Side-chain changes in a minibinder against a Chromobacterium ricin B lectin domain

The surface covered by the binder on the Chromobacterium ricin B lectin domain-containing protein was a patch of strands and loops, rich in aromatic side chains and dotted with polar and charged ones. The 65-residue minibinder lay across it mainly through its first helix and first strand.

Target sequence: MAFSSFPYFLTYSQNTAMGITANDSMSGSQLSLRQIQGNFLSLFNIDFENGVFGLATSGNQLVLDISELASGKPLVLKPYNSASMTQRWDFYTRPGFILNRQNPNLVIDNKDRGGNGSLIWLYEFNASPAQQWAFKPLTSAQRSELLFAEQA

Starting binder: MAIRPDPRIERVAQAIIEAFLEQFPDDDELVLKGYRVREERNGVRYLTIRIVLSDGKTKSKTARL

Predicted structure:
């Protein structure tokens, strides 16, 4: 029997109507900052132990990963690989910041503090607003509404 | 390599989040700002979830897994 996750929007603290959003549901997809309302590509399930963010529409088969472990490189979706440390994030040690466990000096950052469509990338920690996130849990009513819209 | 979520962790996390939402039903800006799984020497594991309310106050809840 499959166990359901309580999914989340990974919202931008400076504008909580926006969040980390896959550009599409395919491996290698980059991520952008976009409006979360009605957007299935903005929903993630969380593996709380390992710090993995699974794209809900992929059934958690695609996860937040990096293109390269270096500052200024895009985040990308990749197939989950339990041996990969670059797919593991830390959202506890620095509250509000999503640190990469392979290199905790690198965090999820909204490039240039941009708006809709701005690139989500890996960047050196600087505590700026571009690096601050807050996860909004999806309610049962919102889940039903989004699932209905996907079928349409 | 499929993700193999620990169903106990996910159920406990969901229960904590739902409890916060019920405790603060009028707060539509409630967000999760941290989570951690911690293991004690005796092998018992705990999940801590940290939230921030609309007024900026932080609340945490820890549950045994």

All structures here were predicted by computer, and all outcomes were calculated from their interfaces rather than measured. Each design was made from, and compared with, the best one so far, called the baseline.

1. Leu32Ile changed a residue in the binder's first strand that lay against target Tyr8, Phe48, Phe91 and Phe135 and shared a backbone hydrogen bond with Phe135. The modelled interaction got much weaker. No reliable placement of the binder emerged, so the reason is a guess: isoleucine branches closer to the backbone and may have fitted these rings poorly in this setting.

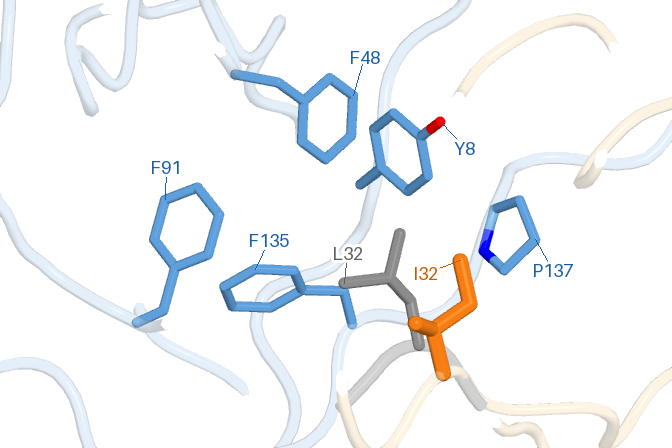
Leu32Ile, with the old side chain in gray, the new one in orange, and target Tyr8, Phe48, Phe91 and Phe135 in blue. These views use one predicted model apiece and draw its polar contacts as dashes; the description keeps to bonds found in a majority of the models.

2. Pro7Val replaced a proline early in the binder's first helix that had no consistent contact with the target. This design underperformed badly in silico, and its position on the target was uncertain. The contacts do not explain the loss, though proline may have helped set the start of the helix.

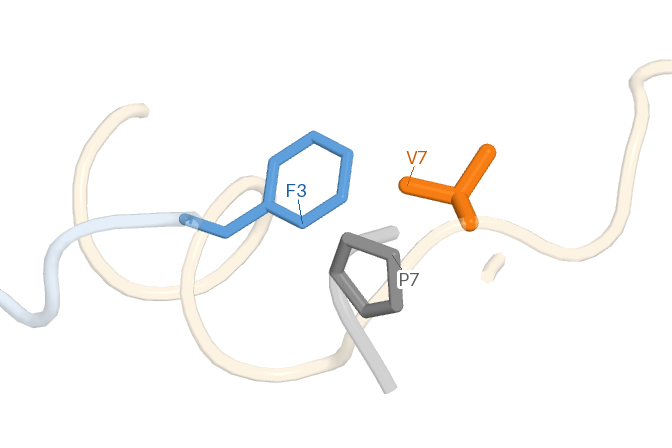
Pro7Val overlaid on the baseline pose, with target Phe3.

3. Glu10Ser/Leu32Ile changed a helix glutamate that hydrogen-bonded to target Ser5, along with the leucine among the target's aromatic rings. The pair outperformed the start in silico and became the baseline. The binder shifted, and Ser10 hydrogen-bonded to target Asp47 and the backbone of Phe48 and Glu49, while Ile32 kept target Tyr8 and the backbone bond to Phe135. Binder Ile3, Asp6 and Ile17 picked up target Tyr92, Glu49 and Phe48 respectively, and binder Lys33 lost its bond to target Ser13. Since Leu32Ile alone had done so poorly, the serine made the difference in this background, probably by putting a small, neutral hydrogen-bonding group beside two target acids.

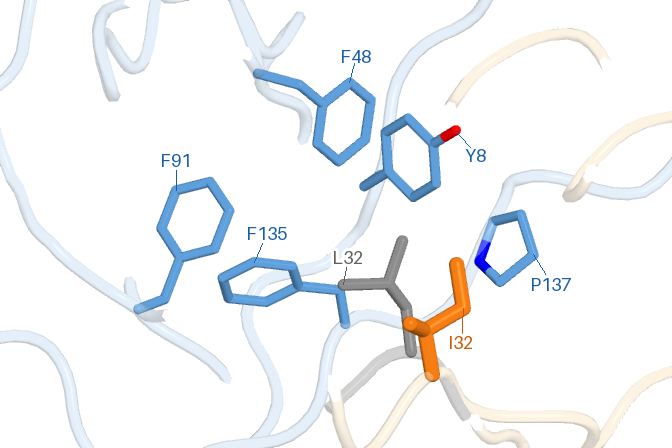
Leu32Ile with target Tyr8, Phe48, Phe91, Phe135 and Pro137.

4. Arg36Lys exchanged one basic residue for another at a strand position that only grazed target Tyr92. The modelled interaction was essentially unchanged, and the baseline stood. Lysine brushed the same ring, suggesting that little depended on arginine's particular shape.

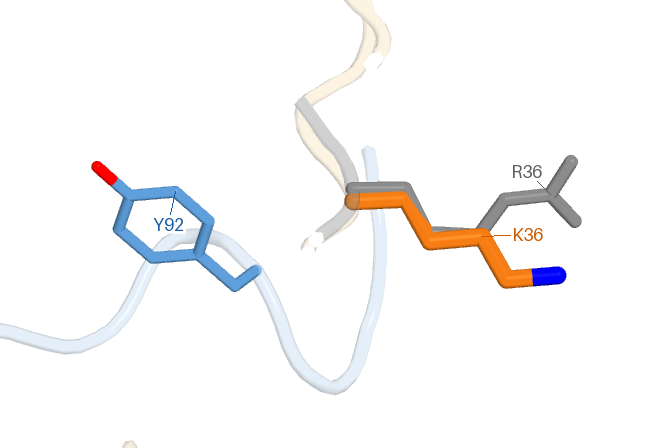
Arg36Lys beside target Tyr92.

5. Pro5Ile/Arg36Pro altered a loop proline in faint contact with target Glu49 and the arginine at the edge of target Tyr92. The result was expected to be a far weaker binder, with no dependable bound arrangement. Proline lacks a backbone amide hydrogen and may have disrupted the strand, but its effect could not be separated from the loop change.

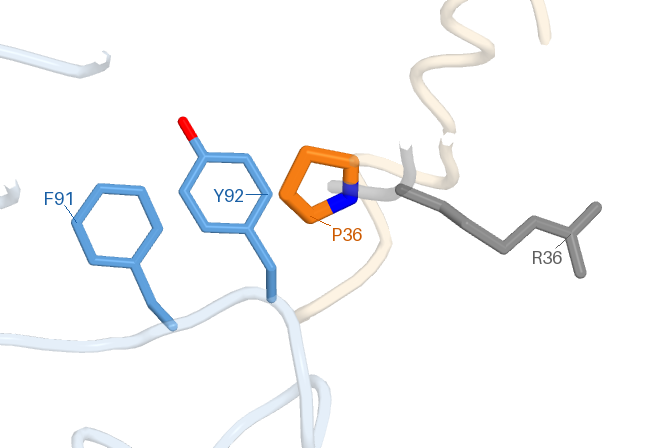
Arg36Pro overlaid on the baseline pose, with target Phe91 and Tyr92.

6. Val37Tyr put an aromatic ring in place of a strand valine that rested on target Tyr92. In silico it came out about level with the baseline and was not kept. The tyrosine only skimmed Tyr92, while binder Glu18 gained a hydrogen bond to target Ser5. The extra bulk apparently added no useful packing.

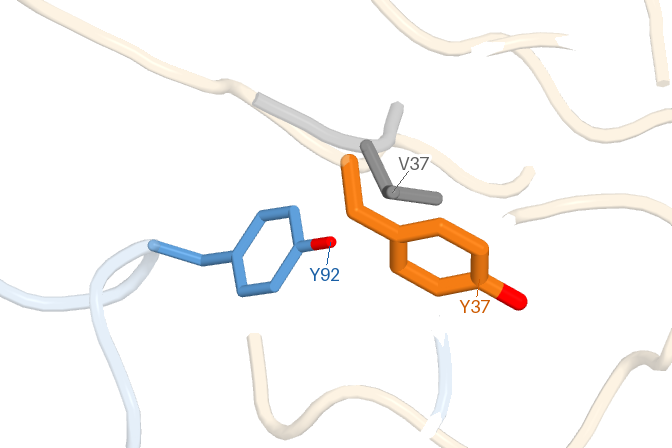
Val37Tyr beside target Tyr92.

7. Leu21Tyr/Ile32Trp enlarged two binder residues: Leu21, which touched target Phe6 and Pro137, and Ile32, which met target Tyr8 and the Phe135 backbone. The modelled interaction weakened sharply, and the binder could not be placed with confidence. Crowding is a plausible cause, though either ring could have been responsible.

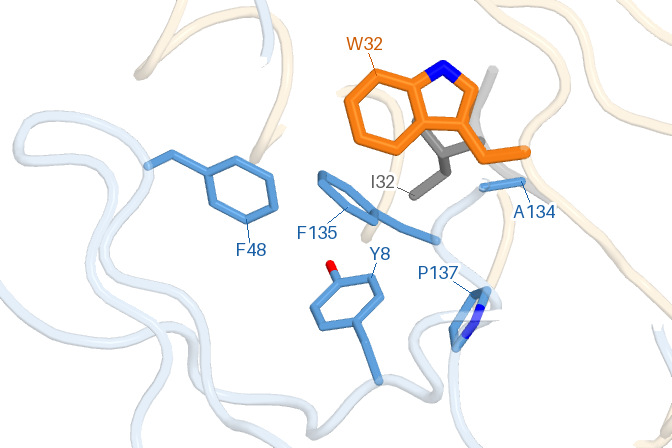
Ile32Trp with target Tyr8, Phe48, Ala134, Phe135 and Pro137.

8. Leu21Ser/Tyr35His changed the same leucine over target Phe6 and Pro137, plus a strand tyrosine nestled among target Phe48, Phe91, Tyr92 and Phe135. This design underperformed by a wide margin in silico and gave no trustworthy complex. Both replacements were smaller and more polar, so lost hydrophobic contact at one or both sites was the likely cost.

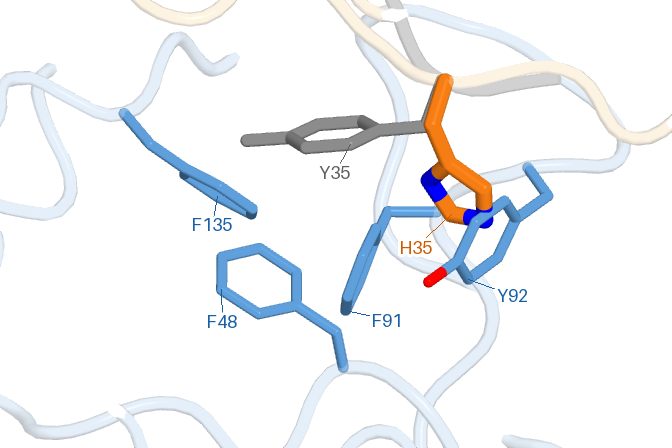
Tyr35His overlaid on the baseline pose, with target Phe48, Phe91, Tyr92 and Phe135.

9. Pro5Lys/Val37Trp replaced the proline that brushed target Glu49 and the valine on target Tyr92. Predicted binding hardly moved, and neither change was carried forward. Trp37 still lay on Tyr92, Lys5 came near the similarly charged target Arg88, and binder Lys33 regained its bond to target Ser13. Small gains and penalties may have cancelled.

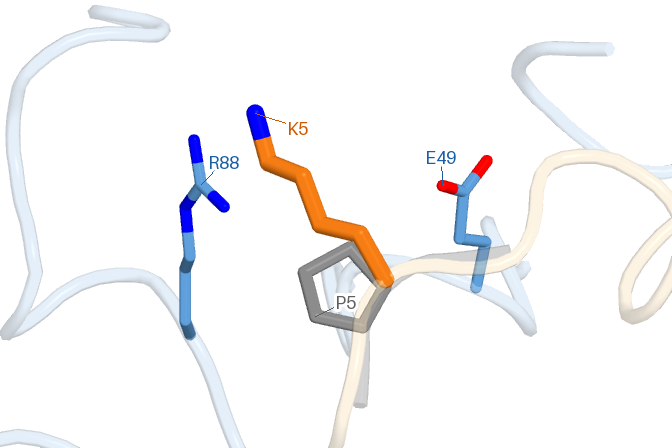
Pro5Lys with target Glu49 and Arg88.

10. Val37Ile added one carbon to the side chain resting on target Tyr92. The modelled interaction got stronger, making this the baseline. Ile37 kept the contact, and Leu47, on the binder's second strand, now reached Tyr92 as well. A modest aliphatic extension seems to have filled the space around that ring better than tyrosine or tryptophan had.

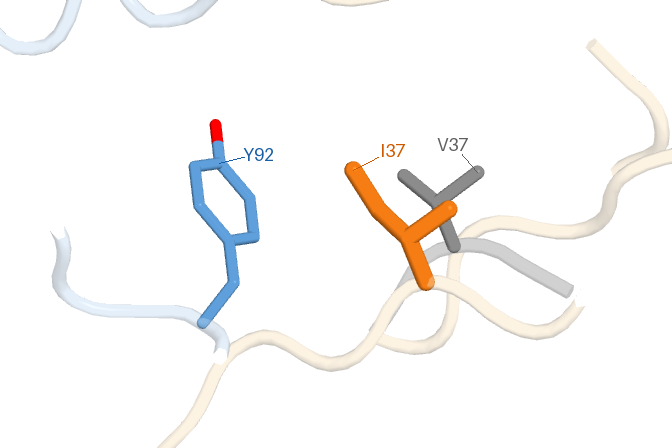
Val37Ile beside target Tyr92.

11. Glu18Tyr changed a helix glutamate that leaned on target Phe6. This design was expected to be a much weaker binder. The tyrosine touched target Phe6, Pro137 and Arg143, and binder Glu22 formed a salt bridge to Arg143. However, the binder moved, and its Ile3, Asp6 and Ile9 lost their contacts with target Tyr92, Glu49 and Phe48. The gains at one end of the helix probably failed to repay the losses at the other.

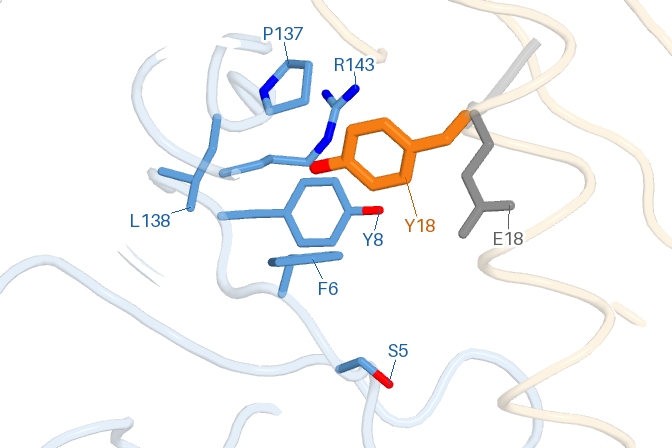
Glu18Tyr with target Phe6, Pro137, Arg143 and their neighbours.

12. Ile3Val shortened a binder loop residue that sat against target Tyr92. It performed much like the baseline in silico, so isoleucine stayed. Valine still reached Tyr92, which likely explains the tolerance.

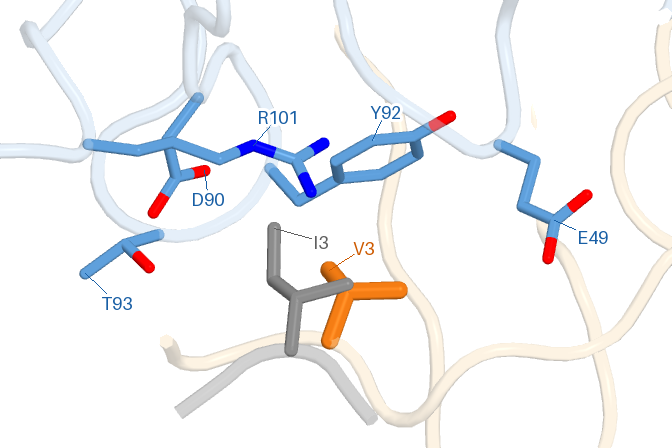
Ile3Val with target Glu49, Asp90, Tyr92, Thr93 and Arg101.

13. Tyr35Phe removed the hydroxyl from the binder ring surrounded by target Phe48, Phe91, Tyr92 and Phe135. The design outperformed the baseline in silico and replaced it. Phenylalanine kept the same partners, although binder Ser10 lost its bond to the target Phe48 backbone. No added contact explains the gain; this hydrophobic site may simply have suited a ring with no polar group to bury.

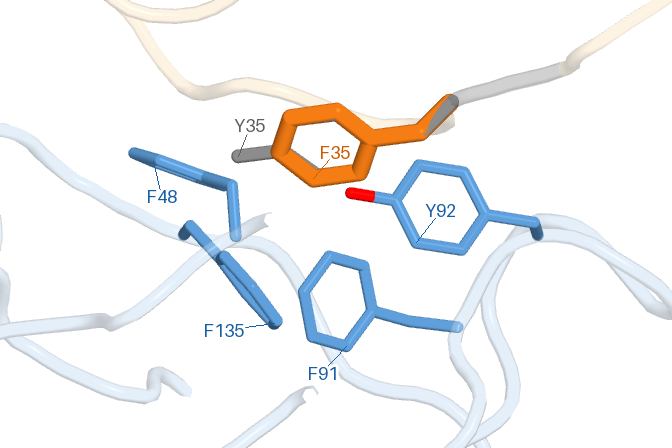
Tyr35Phe among target Phe48, Phe91, Tyr92 and Phe135.

14. Gly34Thr added a side chain where the binder's strand made only glancing contact with target Pro95 and Gly96. The modelled interaction held steady, and glycine was retained. Threonine settled against Pro95, a contact perhaps too peripheral to matter.

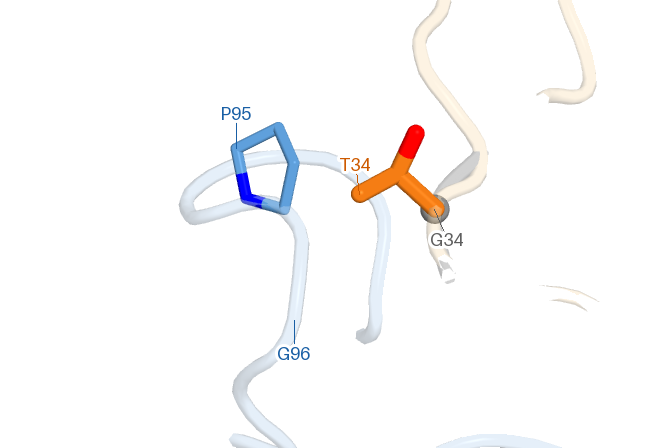
Gly34Thr with target Pro95 and Gly96.

15. Gly34His/Arg36Val changed that glycine near target Pro95 and Gly96 together with the arginine that grazed target Tyr92. The design was expected to bind about as well as the baseline, which stayed in place. Both new side chains met Pro95, again suggesting that covering this proline was worth little.

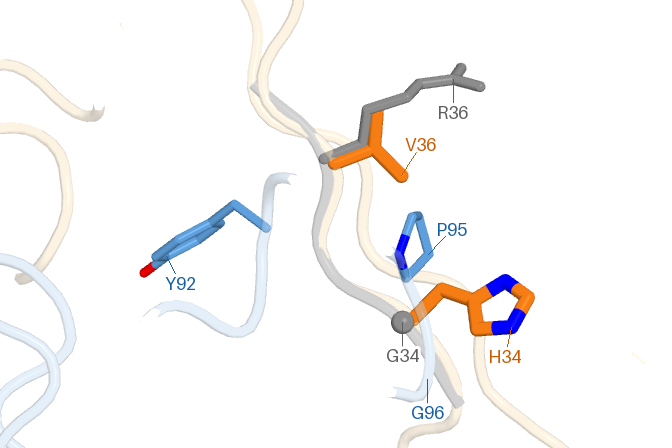
Gly34His/Arg36Val with target Tyr92, Pro95 and Gly96.

16. Ile17Trp enlarged a helix residue in contact with target Phe6, Tyr8 and Phe48. The modelled interaction got weaker. In a shifted complex, tryptophan lay on target Pro137 instead. Despite some new contacts elsewhere, binder Met1 and Ser10 lost their hydrogen bonds to target Thr93 and Glu49, and binder Ala13 left target Phe48. The indole was probably too large for the space isoleucine had filled.

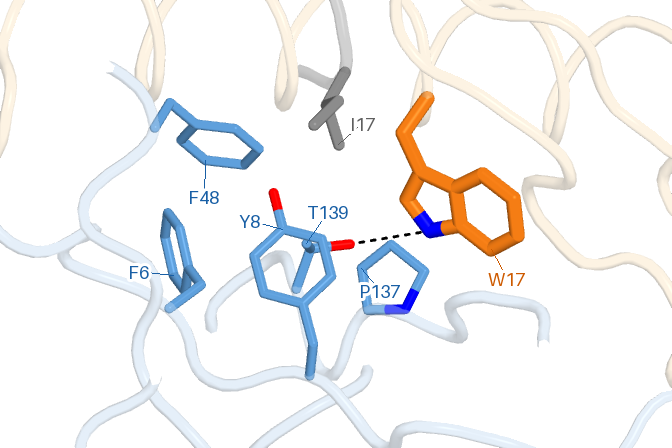
Ile17Trp with target Phe6, Tyr8, Phe48, Pro137 and Thr139.

The best of the series was design 13, which carried Glu10Ser/Leu32Ile/Tyr35Phe/Val37Ile. It far outperformed the start in silico, and its interface was predicted with confidence.

Final binder: MAIRPDPRISRVAQAIIEAFLEQFPDDDELVIKGFRIREERNGVRYLTIRIVLSDGKTKSKTARL

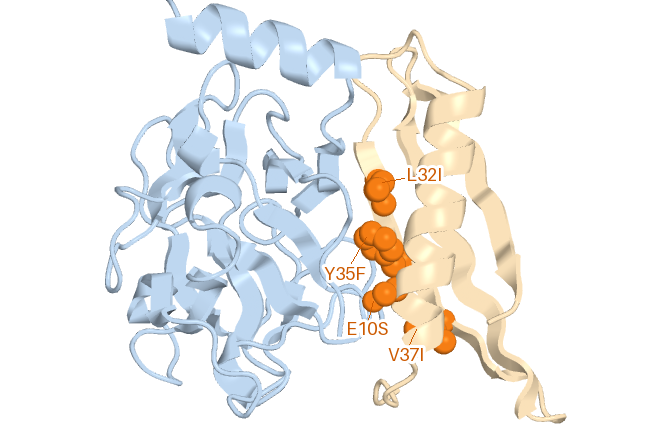
The whole final complex, with the target in pale blue, the binder in pale orange and the side chains changed by Glu10Ser/Leu32Ile/Tyr35Phe/Val37Ile as orange spheres.

On this target, the predictions favored hydrophobic side chains closely sized to the aromatic surface. On the binder's strand, that meant phenylalanine at 35 among target Phe48, Phe91, Tyr92 and Phe135, and isoleucine at 37 on Tyr92. Binder position 32 supplied an aliphatic side chain and a backbone bond to target Phe135, with isoleucine doing well only alongside Ser10. On the helix, the predictions favored that small polar serine near target Asp47 and Glu49, and kept aliphatic Ile17 and Leu21 over target Phe6.

Binder positions 3, 34 and 36 tolerated several substitutions without gain. The predictions argued against large aromatics at 17 and 18, which made new contacts but displaced the binder, and against replacing Pro7 with valine. On the less certain evidence of paired changes, they also disfavored bulky rings at 21 and 32, smaller polar residues at 21 and 35, and a strand proline at 36.